Design review of a minibinder against a SUI1 domain-containing protein

The starting design was a 94-residue minibinder that sat with its sheet and first helix against a SUI1 domain-containing protein from unclassified Elusimicrobiota.

Target sequence: MVDTKDPDGGTHGTPRQPQPVRLAFQRGARGSGVTRLEGLVMHPTHKDLMLGKLKKQLGCGGALKNGTFEFQGDHRDKLGQIMHADGYRVKRIGG

Starting binder sequence: MIFQFFTYPFSSKRKARKHFKKVIRRFKKYGSEIEEENGGKSFFAIEKDQIDYWILIDDEIYAVPVYDVKEKDRKKVKKILEKLREKIKEIKSQ

Modelled complex:
């Protein structure tokens, strides 16, 4: 188990991957913002499929950019819950 | 060595089959070697240190990516994955 500064990033037991996924909100230039999900270690094919699933669950647009998920709007709470329920440790970064 | 497990339900067998073919194309696009089994109802996608096993049963798709797989262990991992497929079929038929 890898030591982290975010003690509530996951539960006891074996997470789906050793490192936490990282969740951030980045405010855009036109008064909009994107939720970023970083650090998922999986084949690009799996990331493509997960993007489609997450877009449906969040009810928003999204894209993969350089291996990082971006979703239109502030979905940090819901996305964090989804990833935690899926067995990932989740760490919020930025603000 | 890390095993993951994903399920993808669909509203029909036709939609599941269509998606299964799309997944094969995506793995090929990313450079994976594909080995098909069971008349195209399952396949391995193989890369240097990873094996991804995909299974189509009726209107559901199961995916089992396995990471940190050394070349010497590929045969053993494939056998484990094939046994898992038989277990899934068994459970689904009950």
């Amino acid at each position: 188990m890898v030591d982290t500064k975010d003690p509530d990033g996951g539960t006891h037991g074996t997470p789906r991957q050793p490192q936490p996924v990282r969740l951030a909100f980045q405010r855009g230039a036109r008064g909009s913002g994107v939720t970023r999900l970083e650090g998922l270690v999986m084949h690009p094919t799996h990331k493509d499929l997960m993007l489609g699933k997450l877009k449906k669950q969040l009810g928003c647009g999204g894209a993969l950019k350089n291996g990082t998920f971006e979703f239109q709007g502030d979905h940090r709470d819901k996305l964090g819950q989804i990833m935690h329920a899926d067995g990932y440790r989740v760490k919020r970064i930025g603000g | 060595m890390i095993f993951q497990f994903f399920t993808y339900p669909f509203s029909s067998k036709r939609k599941a089959r269509k998606h299964f073919k799309k997944v094969i194309r995506r793995f090929k696009k990313y450079g994976s070697e594909i080995e098909e089994e069971n008349g195209g109802k399952s396949f391995f996608a193989i890369e240097k240190d990873q094996i991804d096993y995909w299974i189509l049963i009726d209107d559901e798709i199961y995916a089992v990516p396995v990471y940190d797989v050394k070349e010497k262990d590929r045969k053993k991992v494939k056998k484990i994955l094939e046994k898992l497929r038989e277990k899934i079929k068994e459970i689904k038929s009950q």

All structures and changes in binding described here were computed, and none was checked by measurement.

The binder's Phe6, Asp52, Trp54 and Pro65 gathered around target His46. From the binder's helix, Phe27 and Tyr30 lay against target His43 and Thr45, while Arg26 formed a salt bridge with target Asp48. The binder's N-terminal loop ran alongside target Arg16 and Pro18. Each candidate carried mutations to the running best, initially this design.

1. Phenylalanine 27 to glutamine, with glutamine 50 to tyrosine, was predicted to bind far worse. Phe27 had covered target His43 and Thr45 from the helix, and Gln50 had met the same histidine from the sheet. The candidate had no reliable pose, and either the lost ring or the added bulk could have been responsible.

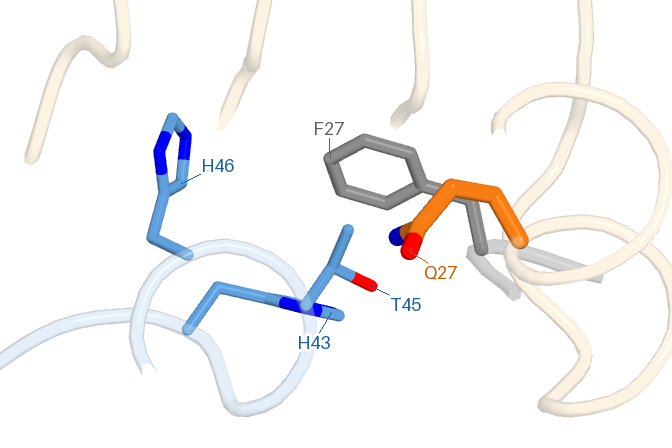
Phenylalanine 27 to glutamine, overlaid on the earlier pose near target His43, Thr45 and His46, with the old side chain gray, the new one orange and target residues blue. Each close-up shows one of several predicted models, with close polar atoms joined by dashes; only those that persist from model to model count as bonds in the text.

2. Glutamine 4 to glutamate and aspartate 52 to glutamine together brought a large predicted loss. Gln4 had hydrogen-bonded to the backbone of target Arg16, and Asp52 to target His46. Glutamate cannot donate a hydrogen bond as an amide can, and glutamine lacks aspartate's charge, but neither explanation was tested separately.

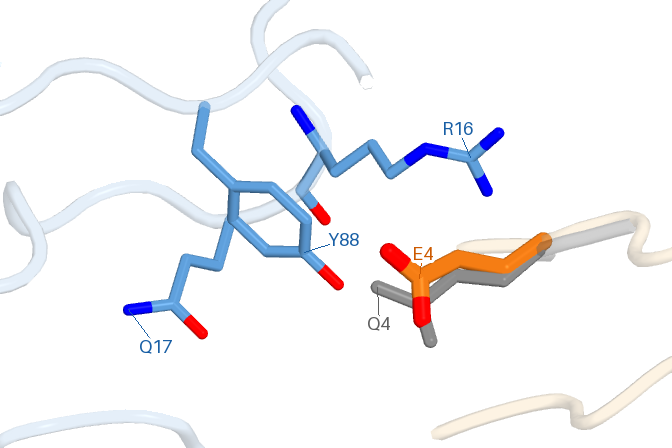
Glutamine 4 to glutamate, overlaid on the earlier pose near target Arg16, Gln17 and Tyr88.

3. The candidate with arginine 26 to histidine and proline 65 to alanine ranked lower. Histidine, shorter and mostly neutral, was probably a poor substitute in the salt bridge to target Asp48. Alanine also offered less surface than the proline that had rested against target His46.

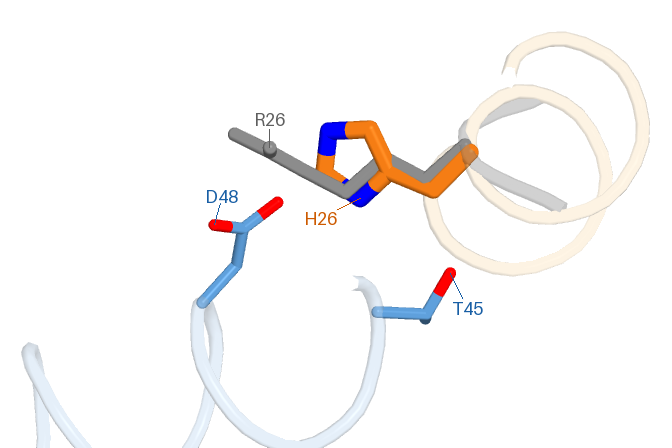
Arginine 26 to histidine, overlaid on the earlier pose near target Thr45 and Asp48.

4. Alanine 63 to glutamine made the design much less likely to bind, by the model. This strand residue had only grazed target His46. The variant could not be placed with confidence, but a long polar side chain may have crowded the binder residues surrounding that histidine.

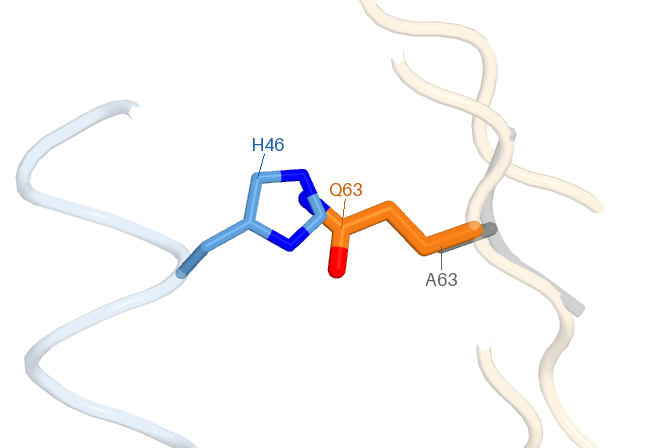
Alanine 63 to glutamine, overlaid on the earlier pose near target His46.

5. Phenylalanine 27 to tyrosine was predicted to be harmful. The mutation added just a hydroxyl to the ring lying against target His43 and Thr45. No dependable pose emerged to show why that mattered in this design.

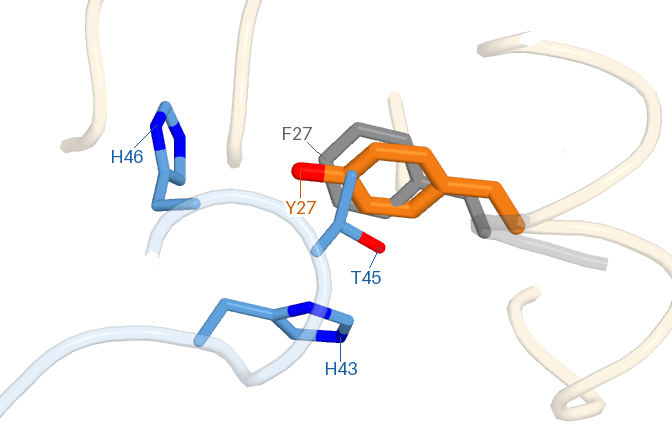
Phenylalanine 27 to tyrosine, overlaid on the earlier pose near target His43, Thr45 and His46.

6. Combining glutamate 47 to asparagine with proline 65 to tyrosine ranked far lower. Glu47 had hydrogen-bonded to target His43, which the shorter asparagine might not reach. Tyrosine put a large ring where compact proline had met target His46, so crowding was also plausible.

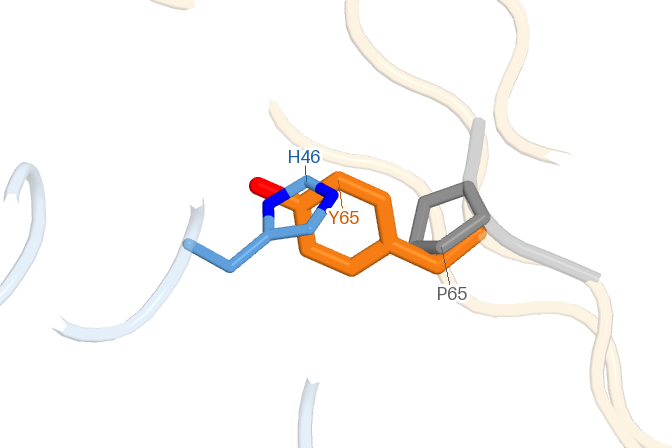
Proline 65 to tyrosine, overlaid on the earlier pose near target His46.

7. Tyrosine 8 to phenylalanine gave a predicted loss. Tyr8, on the first strand, had made only glancing contact with target His46 and Leu49. Those contacts did not explain the result, although the loss suggested a role for the hydroxyl.

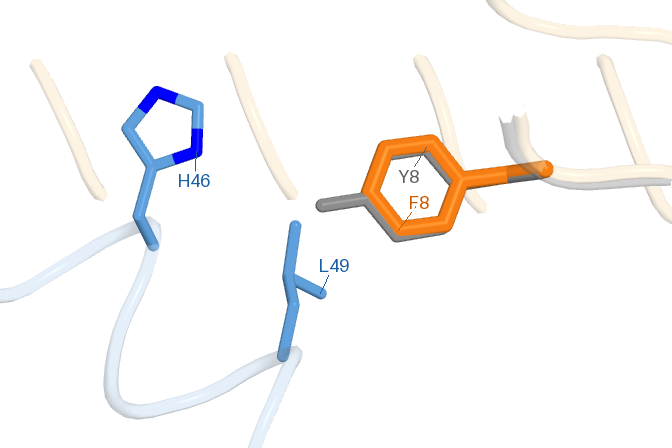
Tyrosine 8 to phenylalanine, overlaid on the earlier pose near target His46 and Leu49.

8. With phenylalanine 6 to leucine and tyrosine 8 to leucine, the design was predicted to bind much worse. Phe6 had pressed against target His46, with Tyr8 nearby on the same strand. Leucine kept both sites hydrophobic, so flat rings or the tyrosine hydroxyl may have supplied something that hydrophobicity alone could not.

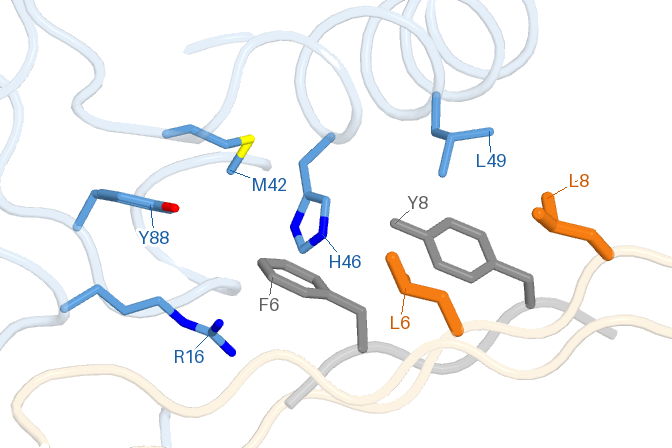
Phenylalanine 6 to leucine and tyrosine 8 to leucine, near target Arg16, Met42, His46, Leu49 and Tyr88.

9. Phenylalanine 27 to isoleucine ranked much lower. The model found no trustworthy placement once the ring over target His43 and Thr45 was gone. Alongside the glutamine in candidate 1, this suggested that the site needed a broad aromatic face.

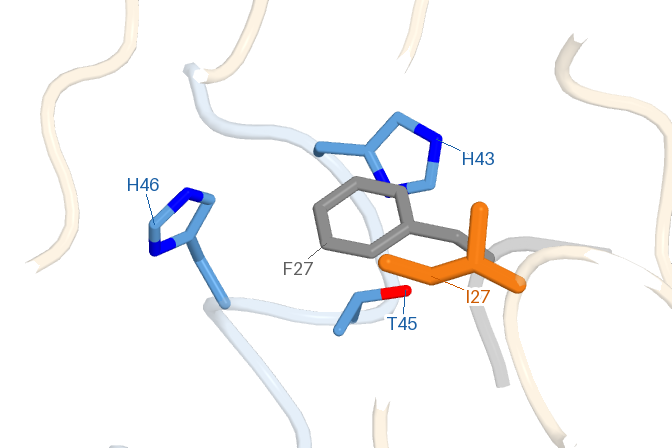
Phenylalanine 27 to isoleucine, overlaid on the earlier pose near target His43, Thr45 and His46.

10. Isoleucine 2 to glycine left the design less likely to bind, by the model. Ile2 had leaned on target Pro18. Glycine removed that nonpolar side chain and may also have loosened the binder's N-terminal loop.

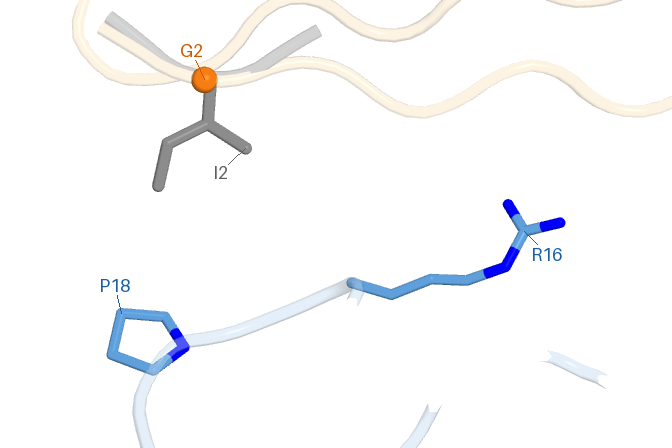
Isoleucine 2 to glycine, overlaid on the earlier pose near target Arg16 and Pro18.

11. Arginine 26 to glutamate, paired with alanine 63 to serine, was predicted to be very harmful. A negative charge replaced the positive partner of target Asp48, making repulsion a likely cause. The serine added polarity near target His46 and could have contributed. After this loss, the starting design remained the running best.

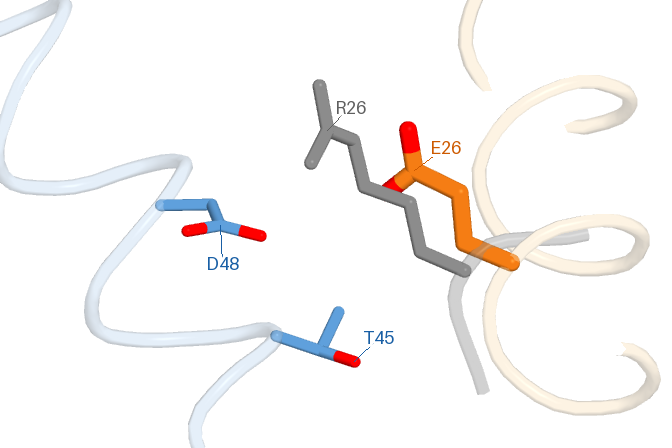
Arginine 26 to glutamate, overlaid on the earlier pose near target Thr45 and Asp48.

12. Glutamine 4 to asparagine was predicted to bind better. Asn4 kept the hydrogen bond to the backbone of target Arg16, added a second to that residue and packed against it. The shorter amide apparently fitted this loop more closely, and the candidate became the running best.

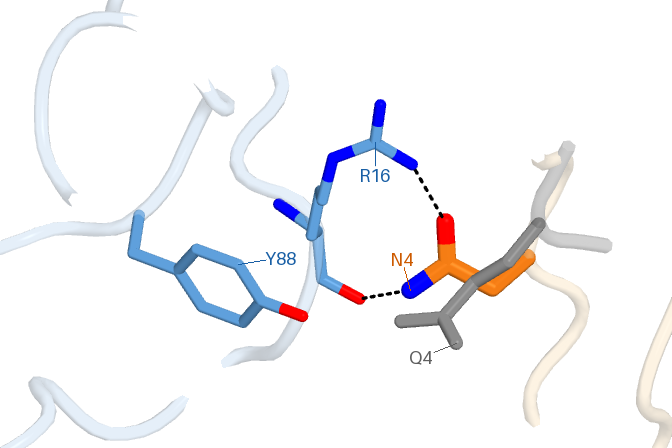
Glutamine 4 to asparagine, near target Arg16 and Tyr88.

13. Histidine 19 to glutamine and arginine 26 to lysine produced a large predicted gain. In the running best, Arg26 had only brushed target Thr45, Asp48 and Leu49, whereas Lys26 packed against Thr45 and formed a salt bridge with Asp48. Gln19, like the histidine before it, scarcely met target Leu49. Elsewhere, binder Phe6 gained contact with target Met42 and Met50, and the backbone of binder Thr7 hydrogen-bonded to target Lys53. Binder Tyr30 lost its contacts with target Thr45 and Asp48. The interface seemed to have resettled, though neither mutation could be credited alone. Both were carried forward.

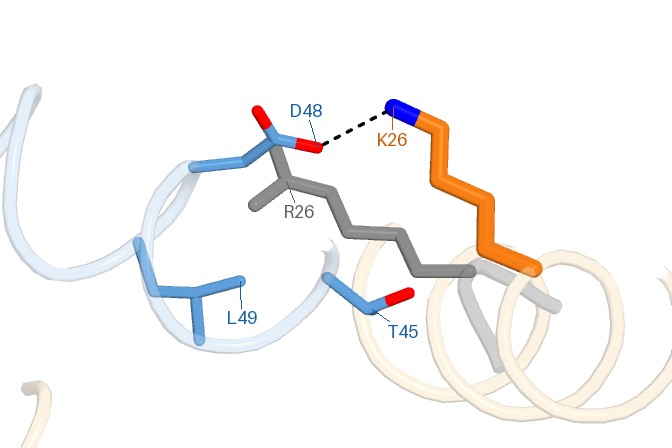
Arginine 26 to lysine, near target Thr45, Asp48 and Leu49.

14. Phenylalanine 5 to leucine ranked higher and joined the running best. Both residues hydrogen-bonded to target Arg16 through their own backbone. The ring was evidently dispensable, but the unchanged contact did not account for the gain.

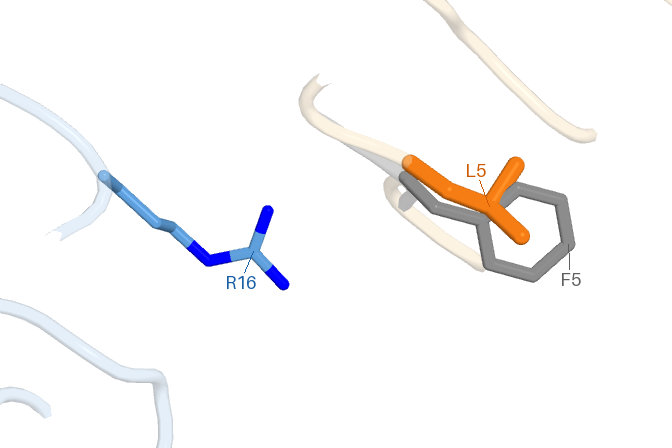
Phenylalanine 5 to leucine, near target Arg16.

15. Glutamate 47 to isoleucine was predicted to be harmless, with no real gain. By this stage Glu47 was only skimming target His43, and Ile47 made no lasting contact with the target. The original hydrogen bond appeared unnecessary in this design, and the mutation was not kept.

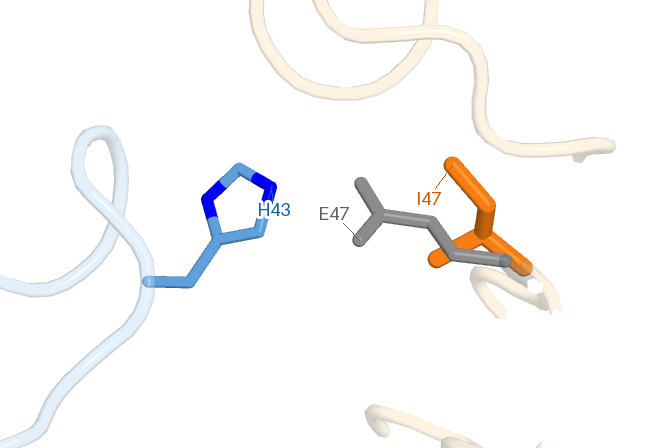
Glutamate 47 to isoleucine, near target His43.

16. Threonine 7 to valine with phenylalanine 27 to tyrosine ranked about level with the running best. Val7 preserved the bond to target Lys53, which ran through the binder's backbone, and Tyr27 still covered target His43 and Thr45. Tyrosine had been a predicted loss in candidate 5, so its effect apparently depended on the surrounding mutations. Neither change was adopted.

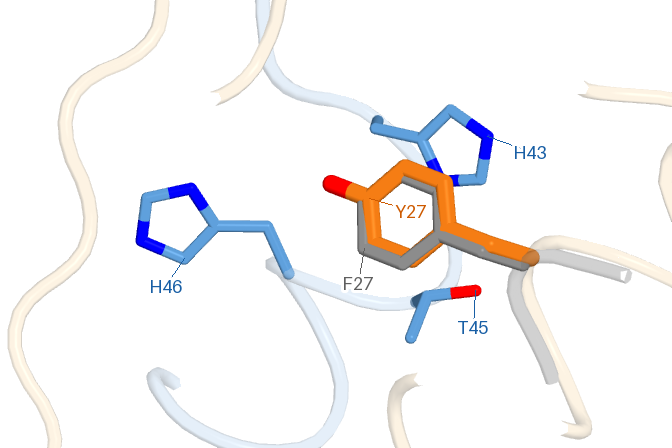
Phenylalanine 27 to tyrosine, near target His43, Thr45 and His46.

17. Tyrosine 8 to tryptophan was far less likely to bind, by the model. Tyr8 had by now become central, hydrogen-bonding to target His46 and nestling against it and target Leu49, Met50 and Lys53. Tryptophan yielded no convincing pose and was rejected. It was bulkier and, like the phenylalanine and leucine tried earlier, lacked the hydroxyl, which suggested a need for tyrosine's particular shape and polar tip.

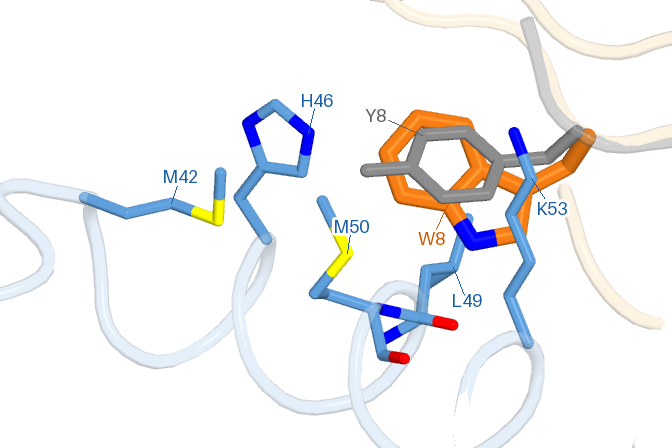
Tyrosine 8 to tryptophan, overlaid on the earlier pose near target Met42, His46, Leu49, Met50 and Lys53.

The best design overall was candidate 14, carrying Asn4, Leu5, Gln19 and Lys26. It ranked far above the start, and its interface was predicted with confidence.

Final binder sequence: MIFNLFTYPFSSKRKARKQFKKVIRKFKKYGSEIEEENGGKSFFAIEKDQIDYWILIDDEIYAVPVYDVKEKDRKKVKKILEKLREKIKEIKSQ

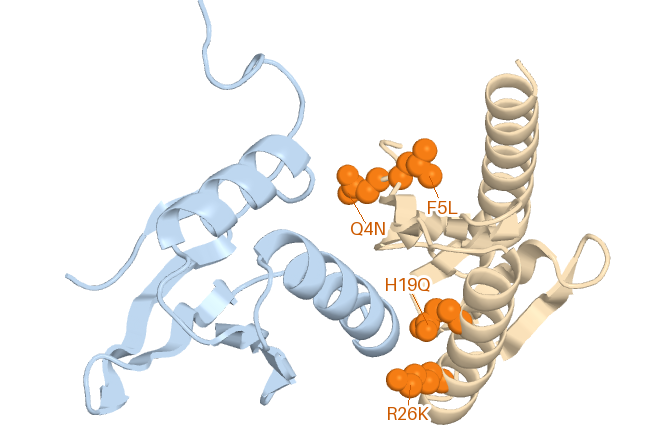
The final complex, with the target pale blue, the binder pale orange and the side chains that differ from the start shown as orange spheres.

The predictions favored a binder that enclosed target His46 and the neighboring Leu49 and Met50 with ring-shaped side chains: Phe6, Tyr8, Trp54 and Pro65, with a small alanine at binder position 63. Target His43, Pro44 and Thr45 were covered by the binder's aromatic Phe27 and Tyr30, and binder Tyr67 hydrogen-bonded to the backbone of target Val41. Target Asp48 suited a positive partner at binder position 26, lysine in the best design, and target Arg16 suited a short amide at position 4. Binder positions 5 and 7 bonded through their backbones and appeared to allow some choice of side chain.

The predictions disfavored replacing the binder's Tyr8, removing the ring at 27, lengthening the side chain at 63 and reducing Ile2 to glycine. On the weaker evidence of paired mutations, they also argued against an acidic residue at binder position 4 or 26 and a bulky one at 65.